The target is Gamma-butyrobetaine hydroxylase-like N-terminal domain-containing protein, from Myxococcota.

Target sequence: MMSDEEVVPIEMRAPEGARVMEIDWSDGTSTRHPHVVLRGFCPCAHCQGHQGPIQWAGDFEGASLDITSIEEVGSYAVRIAWGDGHATGIYTWRHLRALGPLGEGSLDDARNARFGR

Starting nanobody binder, numbered sequentially along its chain: QLQLVESGGGLVQAGGSLRLSCTASGRSYGMGWFRQGPGKEREFVALILVEDGTTYYADSVKGRFTISRDNAKNTLYLQMNSLKSEDTAVYYCAAYQFDSQERELTAYWGKGTRVTVSS

Folding the sequences together gives this model.
Amino acid sequence: MMSDEEVVPIEMRAPEGARVMEIDWSDGTSTRHPHVVLRGFCPCAHCQGHQGPIQWAGDFEGASLDITSIEEVGSYAVRIAWGDGHATGIYTWRHLRALGPLGEGSLDDARNARFGR
Amino acid sequence: QLQLVESGGGLVQAGGSLRLSCTASGRSYGMGWFRQGPGKEREFVALILVEDGTTYYADSVKGRFTISRDNAKNTLYLQMNSLKSEDTAVYYCAAYQFDSQERELTAYWGKGTRVTVSS
């Protein structure tokens, strides 16, 4: 049982016009999430298919990187809606925390990263 | 906006117990307690998620403090047992609400209630 599975967000900020979402976690840590990384690792079946690791889905630009809403899903995830109408991604706390290291890395590192479902 | 009112603070001897209460004016994703001791930064104490009742505790209070909530009264509790002088602090109630359209999860804070643990 991993301790990261018991950590939840307590603050989350994605203001209009920004390109980075910030999350403060219950363990006192914070993560930064460039919208290009969030969108590139959208976990939905349309972006990822139904099997295999979550991987870089594409180089999105423009309205595809605008977050238009964030909706809680149960107590375990958020749904993120994007300005191009894409809204099928359900981002678990585990997935968001796993993306944390990419907040400071290069896009080349992101394009090569793989995450569990 | 969301209003939070704490009560139950006071003076207690080391080893004693105290129960804090916090009444919220509306529903939230989660509620919790933070504290700020003299000359220190505010620190996490405990959190409870409203939907499923899952709880989280700072290591410094595990086994001594219990967070709980009465859904009908929309009231949060912190039972503090085996109190130590280092538990002396102003205790703040927090509630966390999602605002989907503003793309945020925001903390709302009460004014605090003082707990003093004497030896």
């Amino acid at each position: 049982m991993m301790s990261d599975e018991e950590v939840v967000p307590i603050e989350m900020r994605a203001p209009e016009g920004a390109r980075v979402m910030e999350i403060d976690w219950s363990d006192g840590t914070s993560t930064r999430h460039p919208h290009v990384v969030l969108r590139g690792f959208c976990p939905c079946a349309h972006c990822q298919g139904h099997q295999g690791p979550i991987q870089w889905a594409g180089d999105f630009e423009g309205a595809s990187l605008d977050i238009t809403s964030i909706e809680e899903v149960g107590s375990y995830a958020v749904r993120i809606a994007w300005g191009d109408g894409h809204a099928t991604g359900i981002y678990t706390w585990r997935h968001l925390r796993a993306l944390g290291p990419l907040g400071e890395g290069s896009l080349d590192d992101a394009r090569n990263a793989r995450f569990g479902r | 906006q969301l209003q939070l009112v704490e009560s139950g603070g006071g003076l207690v001897q080391a080893g004693g117990s105290l129960r804090l209460s916090c009444t919220a004016s509306g529903r939230s994703y989660g509620m919790g307690w933070f504290r700020q001791g003299p000359g220190k930064e505010r620190e996490f104490v405990a959190l409870i998620l409203v939907e499923d009742g899952t709880t989280y505790y700072a290591d410094s209070v595990k086994g001594r403090f219990t967070i709980s909530r009465d859904n009908a009264k929309n009231t949060l509790y912190l039972q503090m047992n085996s109190l130590k002088s280092e538990d002396t602090a102003v205790y703040y109630c927090a509630a966390y609400q999602f605002d989907s359209q503003e793309r945020e999860l925001t903390a709302y804070w009460g004014k605090g209630t003082r707990v003093t643990v004497s030896s």

All structures and effects on binding described here are computed predictions, not laboratory measurements.

Is the interaction likely to be reinforced by changing binder leucine 47 to glycine and arginine 103 to isoleucine? No, it is likely to be greatly undermined. In the starting design, Leu47 only grazes the target, whereas Arg103 hydrogen-bonds to the backbone of target Ala14 and lies against Glu16 and Ile67 through Ile70. The candidate has no reliable bound structure, plausibly through losing arginine, although neither replacement is tested alone.

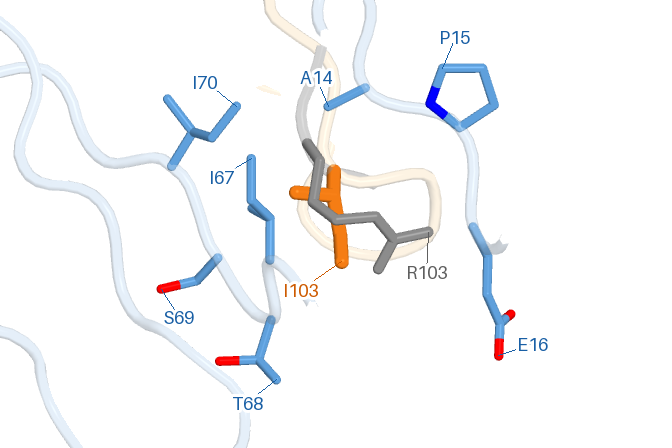
Arginine 103 to isoleucine near target Ala14, Glu16 and Ile70, with the old side chain gray, the new orange and target residues blue. Throughout, dashed lines are the polar contacts of just the one model drawn; some don't hold up in repeat predictions, and the text doesn't count them.

True or false: changing binder alanine 107 to valine would boost affinity. False; predicted affinity falls steeply. Ala107 rests against Glu11 on a target strand, and with valine the binder cannot be placed with confidence. A side chain that branches so near the backbone may fit poorly here.

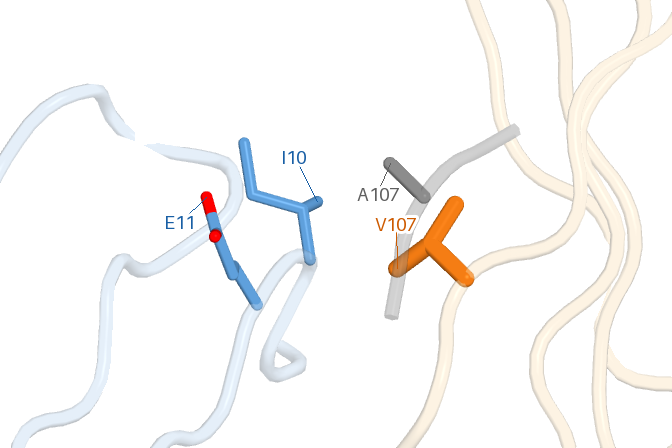
Alanine 107 to valine, beside target Ile10 and Glu11.

After changing aspartate 52 to leucine and arginine 103 to phenylalanine, does the binder attach better? No, it is predicted to attach far less well. Asp52 merely brushes target Ser75, so Arg103 has more contacts to lose. No dependable complex emerges, perhaps because a rigid ring cannot imitate arginine's flexible, polar reach.

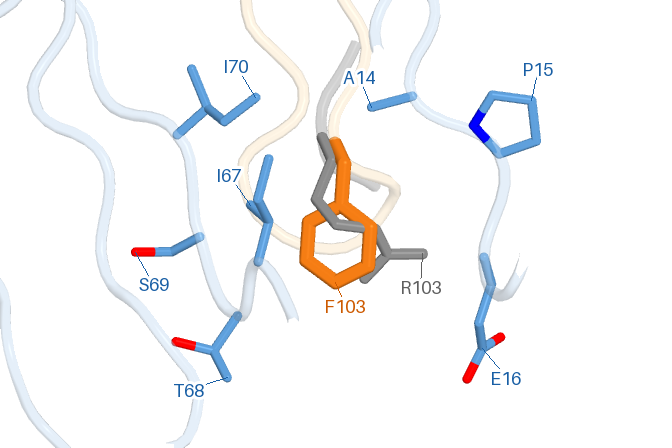
Arginine 103 to phenylalanine, near target Ala14, Glu16 and Ile70.

Does the candidate changing only binder arginine 103 to tyrosine gain or lose affinity? It loses heavily in the prediction, and its position on the target becomes uncertain. Tyrosine can hydrogen-bond, but apparently that cannot replace arginine's shape and positive charge beside target Ala14 and the acidic Glu16.

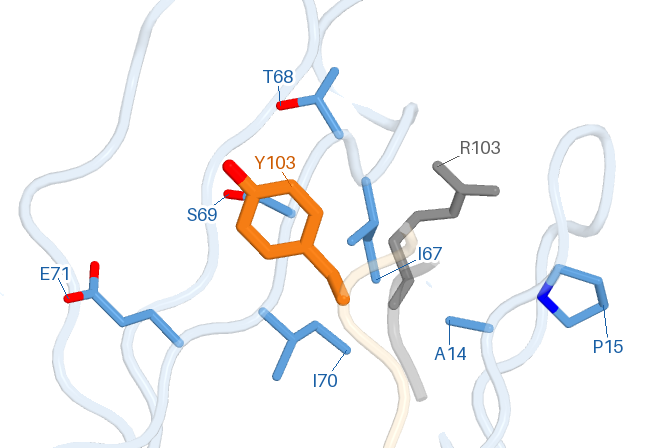
Arginine 103 to tyrosine, overlaid on the earlier pose near target Ala14 and Ile67 through Glu71.

If we change tyrosine 56 to threonine and leucine 105 to tyrosine, should the binder improve? No, expect a large decline. Tyr56 contacts target Glu6 and Val8, while Leu105 lies along target Pro9 through Met12 and shares a backbone hydrogen bond with Met12. The candidate finds no convincing placement; shrinking one side chain or enlarging the other could be responsible.

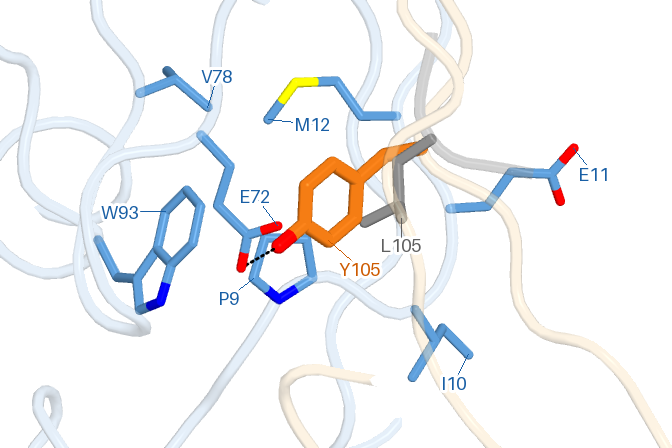
Leucine 105 to tyrosine, near target Pro9 through Met12 and Trp93.

Is changing binder tyrosine 96 to phenylalanine and leucine 105 to tryptophan likely to reinforce the interaction? No, it is likely to undermine it severely. Both original residues touch target Ile10, and the candidate has no trustworthy bound arrangement. Tryptophan's bulk seems a likelier cause than the missing hydroxyl, but the two are not separated.

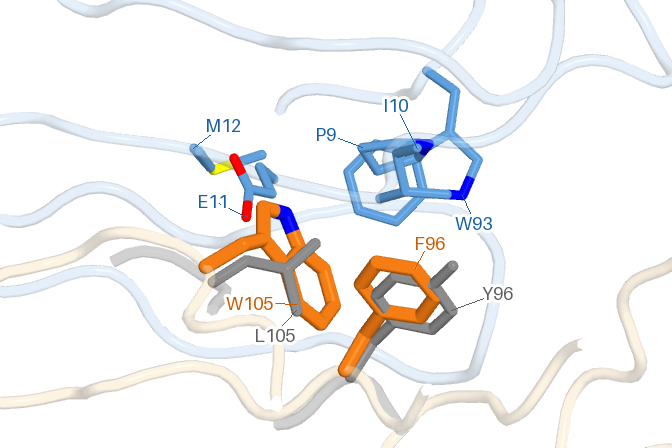
Leucine 105 to tryptophan and tyrosine 96 to phenylalanine, overlaid on the earlier pose near target Pro9 through Met12.

True or false: changing binder tyrosine 96 to leucine and alanine 107 to proline would raise affinity. True, predicted affinity goes up. The positions keep their respective contacts with target Ile10 and Glu11, while binder Phe34 now meets target Ile10 and binder Phe44 meets target Ser26. Smaller leucine may allow a closer fit, and proline may stiffen the loop. With both replacements, this candidate becomes the incumbent, the design to build on.

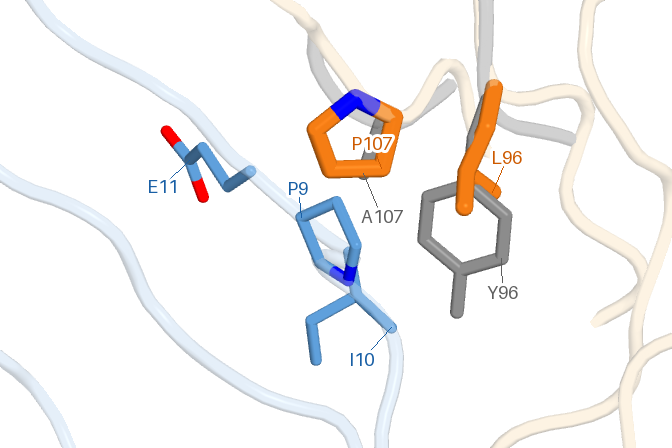
Alanine 107 to proline and tyrosine 96 to leucine, beside target Ile10 and Glu11.

Does the binder attach better after changing leucine 105 to lysine? No, its modelled attachment is much weaker. Leucine's fit along target Pro9 through Met12 gives way to an uncertain placement, suggesting that this largely nonpolar spot accommodates a charge poorly.

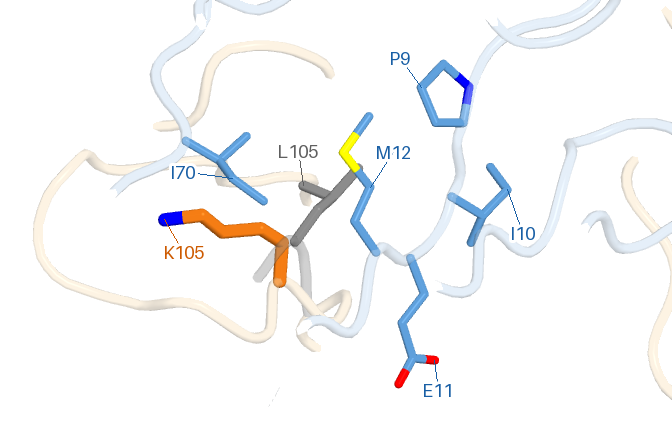
Leucine 105 to lysine, near target Pro9 through Met12 and Ile70.

Does changing binder phenylalanine 98 to methionine and leucine 105 to valine gain or lose affinity? It loses a great deal of predicted affinity. Met98 keeps target Glu72 but gives up Val78. Val105 retains the backbone bond to target Met12 but no longer reaches Pro9 or Ile10. Both shed hydrophobic contacts, which gains elsewhere apparently cannot offset.

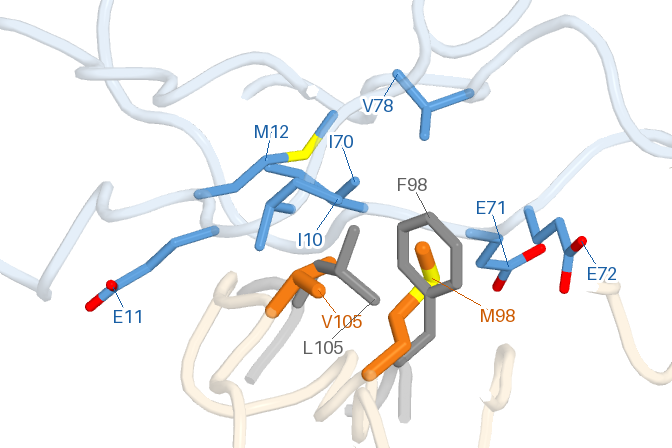
Leucine 105 to valine and phenylalanine 98 to methionine, near target Met12, Glu72 and Val78.

If we change threonine 54 to asparagine, should the binder improve? Yes, improvement is expected, and Asn54 joins the incumbent. Neither residue touches the target consistently. Binder Tyr29 picks up contact with target Pro9, but the contacts offer no direct explanation.

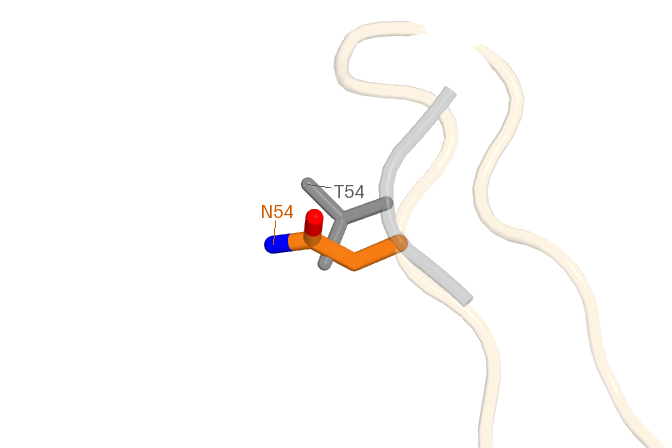
Threonine 54 to asparagine, with no target residue close enough to draw.

Is the interaction likely to be reinforced by changing binder serine 100 to isoleucine and arginine 103 to tryptophan? No, it is likely to be much weaker. Ser100 hydrogen-bonds to the backbone of target Ile70, whereas Ile100 makes no lasting contact. Trp103 keeps target Thr68 and Ser69 but loses Ile67 and Ile70. Binder Glu104 now engages target Met12 through Ala14, suggesting a rearranged loop.

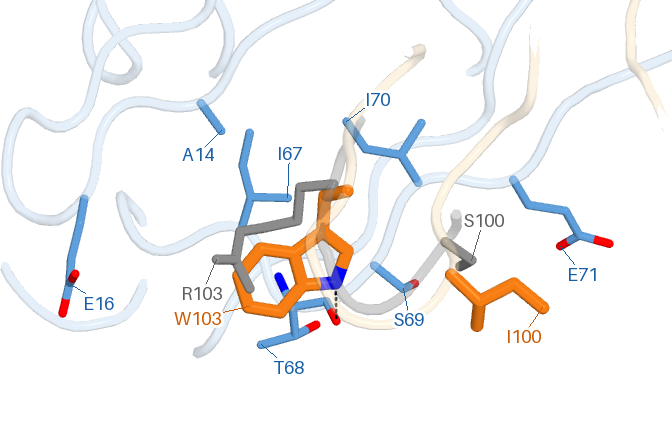
Arginine 103 to tryptophan and serine 100 to isoleucine, beside target Ile67 through Glu71.

True or false: changing binder glutamine 97 to valine would boost affinity. False; computed affinity stays about level, so Gln97 remains. Neither side chain has a stable target contact, and an added contact between binder Arg103 and target Ala14 brings no evident benefit.

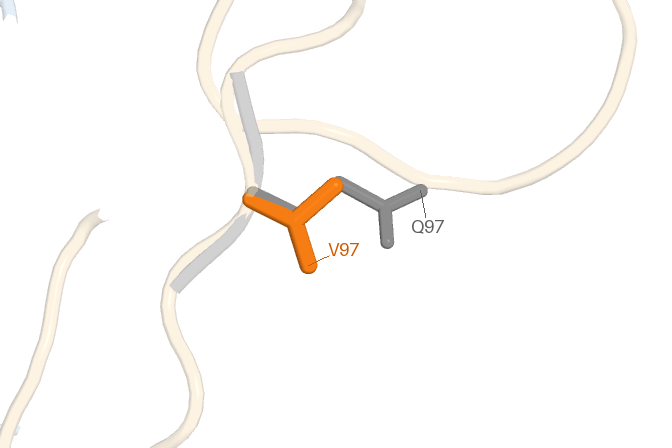
Glutamine 97 to valine, with no target residue near enough to show.

After changing leucine 47 to valine and proline 107 to histidine, does the binder attach better? No, it is predicted to attach about as before, and the incumbent stands. Position 47 remains peripheral. His107 keeps target Glu11 and adds a hydrogen bond to the Ile10 backbone, but losses elsewhere, including binder Phe34's contact with target Ile10, may cancel that gain.

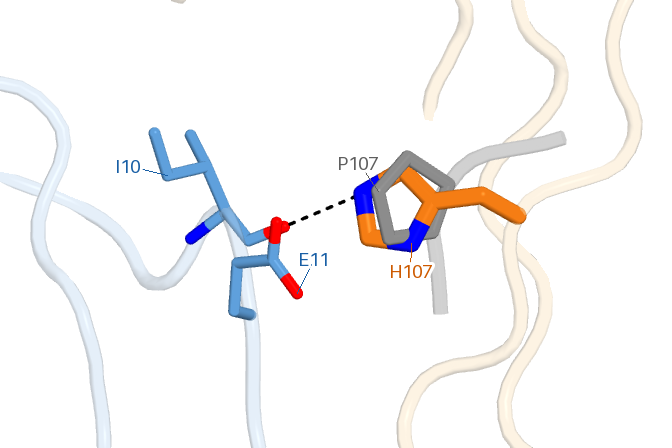
Proline 107 to histidine, beside target Ile10 and Glu11.

Does changing binder glutamate 51 to serine gain or lose affinity? Neither; predicted affinity is essentially unchanged, and Glu51 stays. Glutamate touches target Gly74 and sits near the similarly charged Glu72, while serine only skims Gly74 and Ser75. Relief from repulsion may be balanced by lost packing.

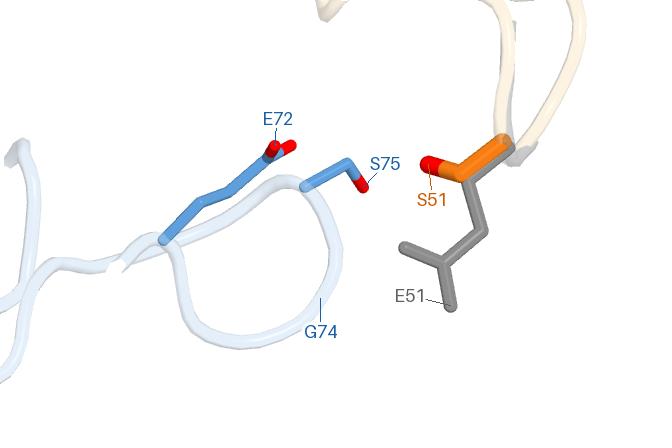
Glutamate 51 to serine, near target Glu72, Gly74 and Ser75.

If we change leucine 96 to phenylalanine and glutamine 101 to asparagine, should the binder improve? No, expect no meaningful change. Position 96 still meets target Ile10, and position 101 still hardly reaches target Thr68. Elsewhere, binder Tyr29 and Leu49 gain contacts while Phe44 and Ser100 lose some. Neither replacement is kept.

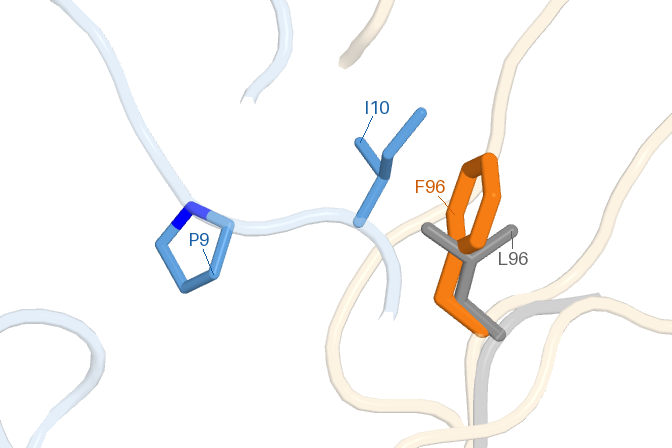
Leucine 96 to phenylalanine, beside target Pro9 and Ile10.

Is changing binder tyrosine 29 to tryptophan likely to reinforce the interaction? Yes, it is likely reinforced, and Trp29 enters the incumbent. Tryptophan keeps target Pro9 and Glu72, adds Ser75 and Trp93, and hydrogen-bonds to the backbone of Gly74 instead of Pro9. Its larger ring probably fills this patch more fully. Binder Leu49 and Asp52 also gain contacts with target Ser75.

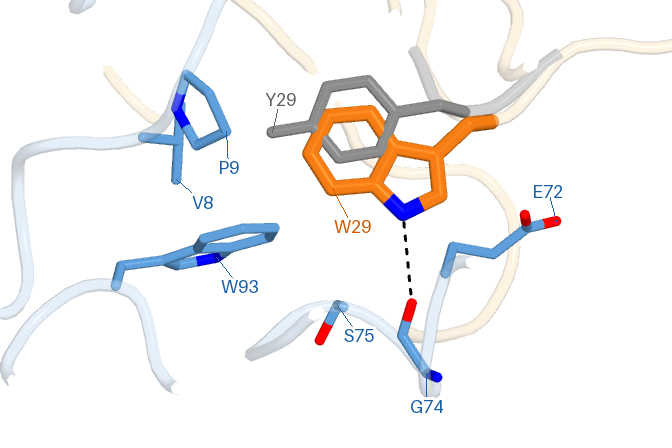
Tyrosine 29 to tryptophan, among target Pro9, Glu72, Gly74, Ser75 and Trp93.

True or false: changing binder glutamate 104 to tyrosine would raise affinity. False; predicted affinity goes down. Glu104 scarcely meets target Met12, whereas Tyr104 bonds to its backbone and also contacts Ala14, Met21 and Ile70. However, binder Ser100 and Arg103 lose backbone bonds to target Ile70 and Ala14, respectively. The new contacts seem to displace more valuable ones.

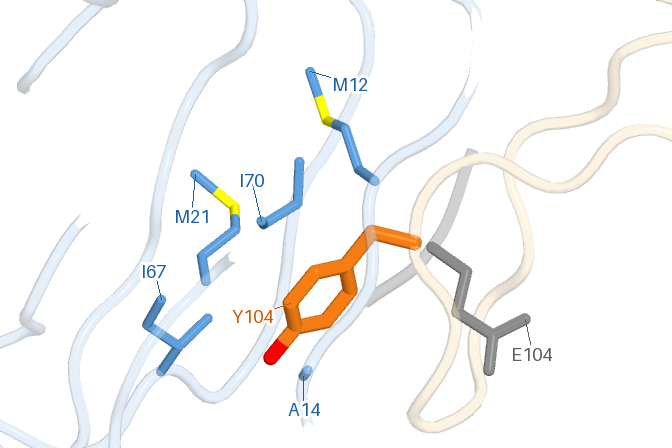
Glutamate 104 to tyrosine, among target Met12, Ala14, Met21 and Ile70.

Does the binder attach better after changing glutamate 102 to leucine and leucine 105 to phenylalanine? No, it is expected to attach far less well. Position 102 loses a faint contact with target Ala14, while Phe105 keeps leucine's partners. Despite a new salt bridge from binder Arg103 to target Glu16, hydrogen bonds to the target backbone at Ile70 and Ala14 are lost. Either replacement might distort the loop.

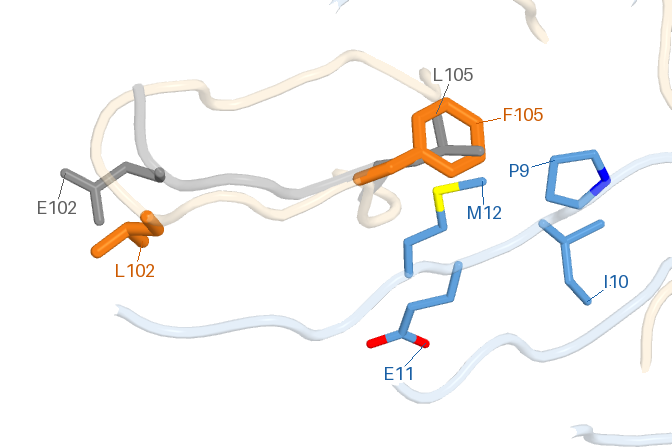
Leucine 105 to phenylalanine and glutamate 102 to leucine, with target Pro9 through Met12.

Does changing binder aspartate 52 to leucine and glutamate 104 to serine gain or lose affinity? It gains predicted affinity, and both replacements are kept. Leu52 trades a hydrogen bond to target Ser75 for packing against Gly74 and Ser75, which binder Trp29 relinquishes. Ser104, like glutamate, only grazes target Met12. The new packing may help, as may removing two negative charges near an acidic target surface.

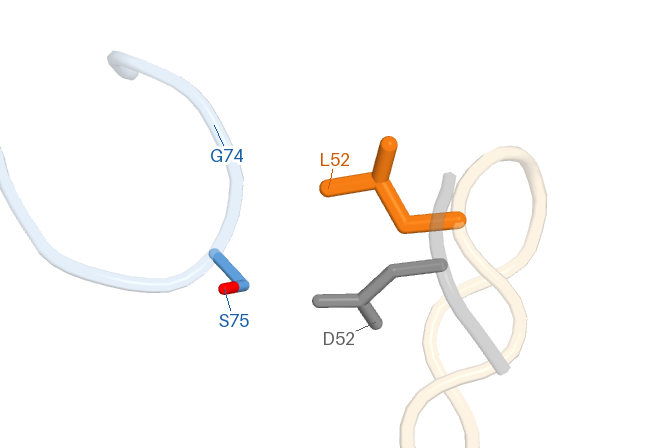
Aspartate 52 to leucine, beside target Gly74 and Ser75.

This last candidate is the best overall, predicted to bind far better than the start. It carries Trp29, Leu52, Asn54, Leu96, Ser104 and Pro107.

Final sequence: QLQLVESGGGLVQAGGSLRLSCTASGRSWGMGWFRQGPGKEREFVALILVELGNTYYADSVKGRFTISRDNAKNTLYLQMNSLKSEDTAVYYCAALQFDSQERSLTPYWGKGTRVTVSS

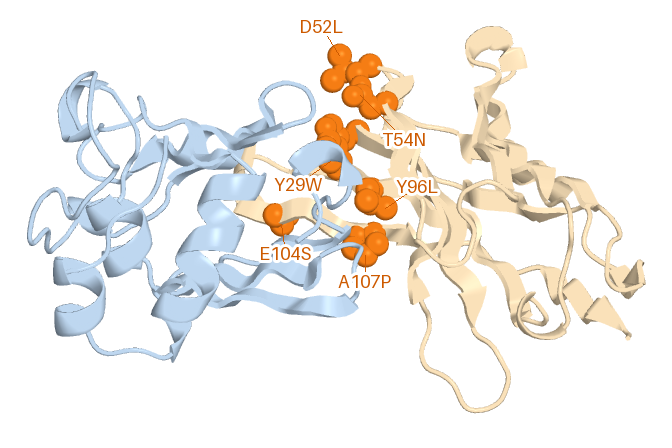
The final complex, with the target pale blue, the binder pale orange and side chains that differ from the start as orange spheres.

The predictions favor a binder whose Ser100, Arg103 and Leu105 make backbone hydrogen bonds to target Ile70, Ala14 and Met12, respectively. That suggests a small polar residue at 100, a long, positively charged one at 103 and a medium-sized aliphatic one at 105. Every candidate replacing Arg103 or Leu105 fares far worse, though most carry a second replacement.

Around that loop, the predictions favor hydrophobic contacts: tryptophan at binder position 29 against target Pro9 and Trp93, phenylalanine at 98 against target Val78, and leucine or perhaps phenylalanine at 96 against target Ile10. Binder Pro107, Leu52 and Ser104 are supported only as members of pairs, and Asn54 helps without a steady contact. The choices to avoid are rings or isoleucine at 103, charged, aromatic or shorter side chains at 105, valine at 107, and tyrosine at 104, where extra contacts come at the cost of the loop's existing backbone bonds.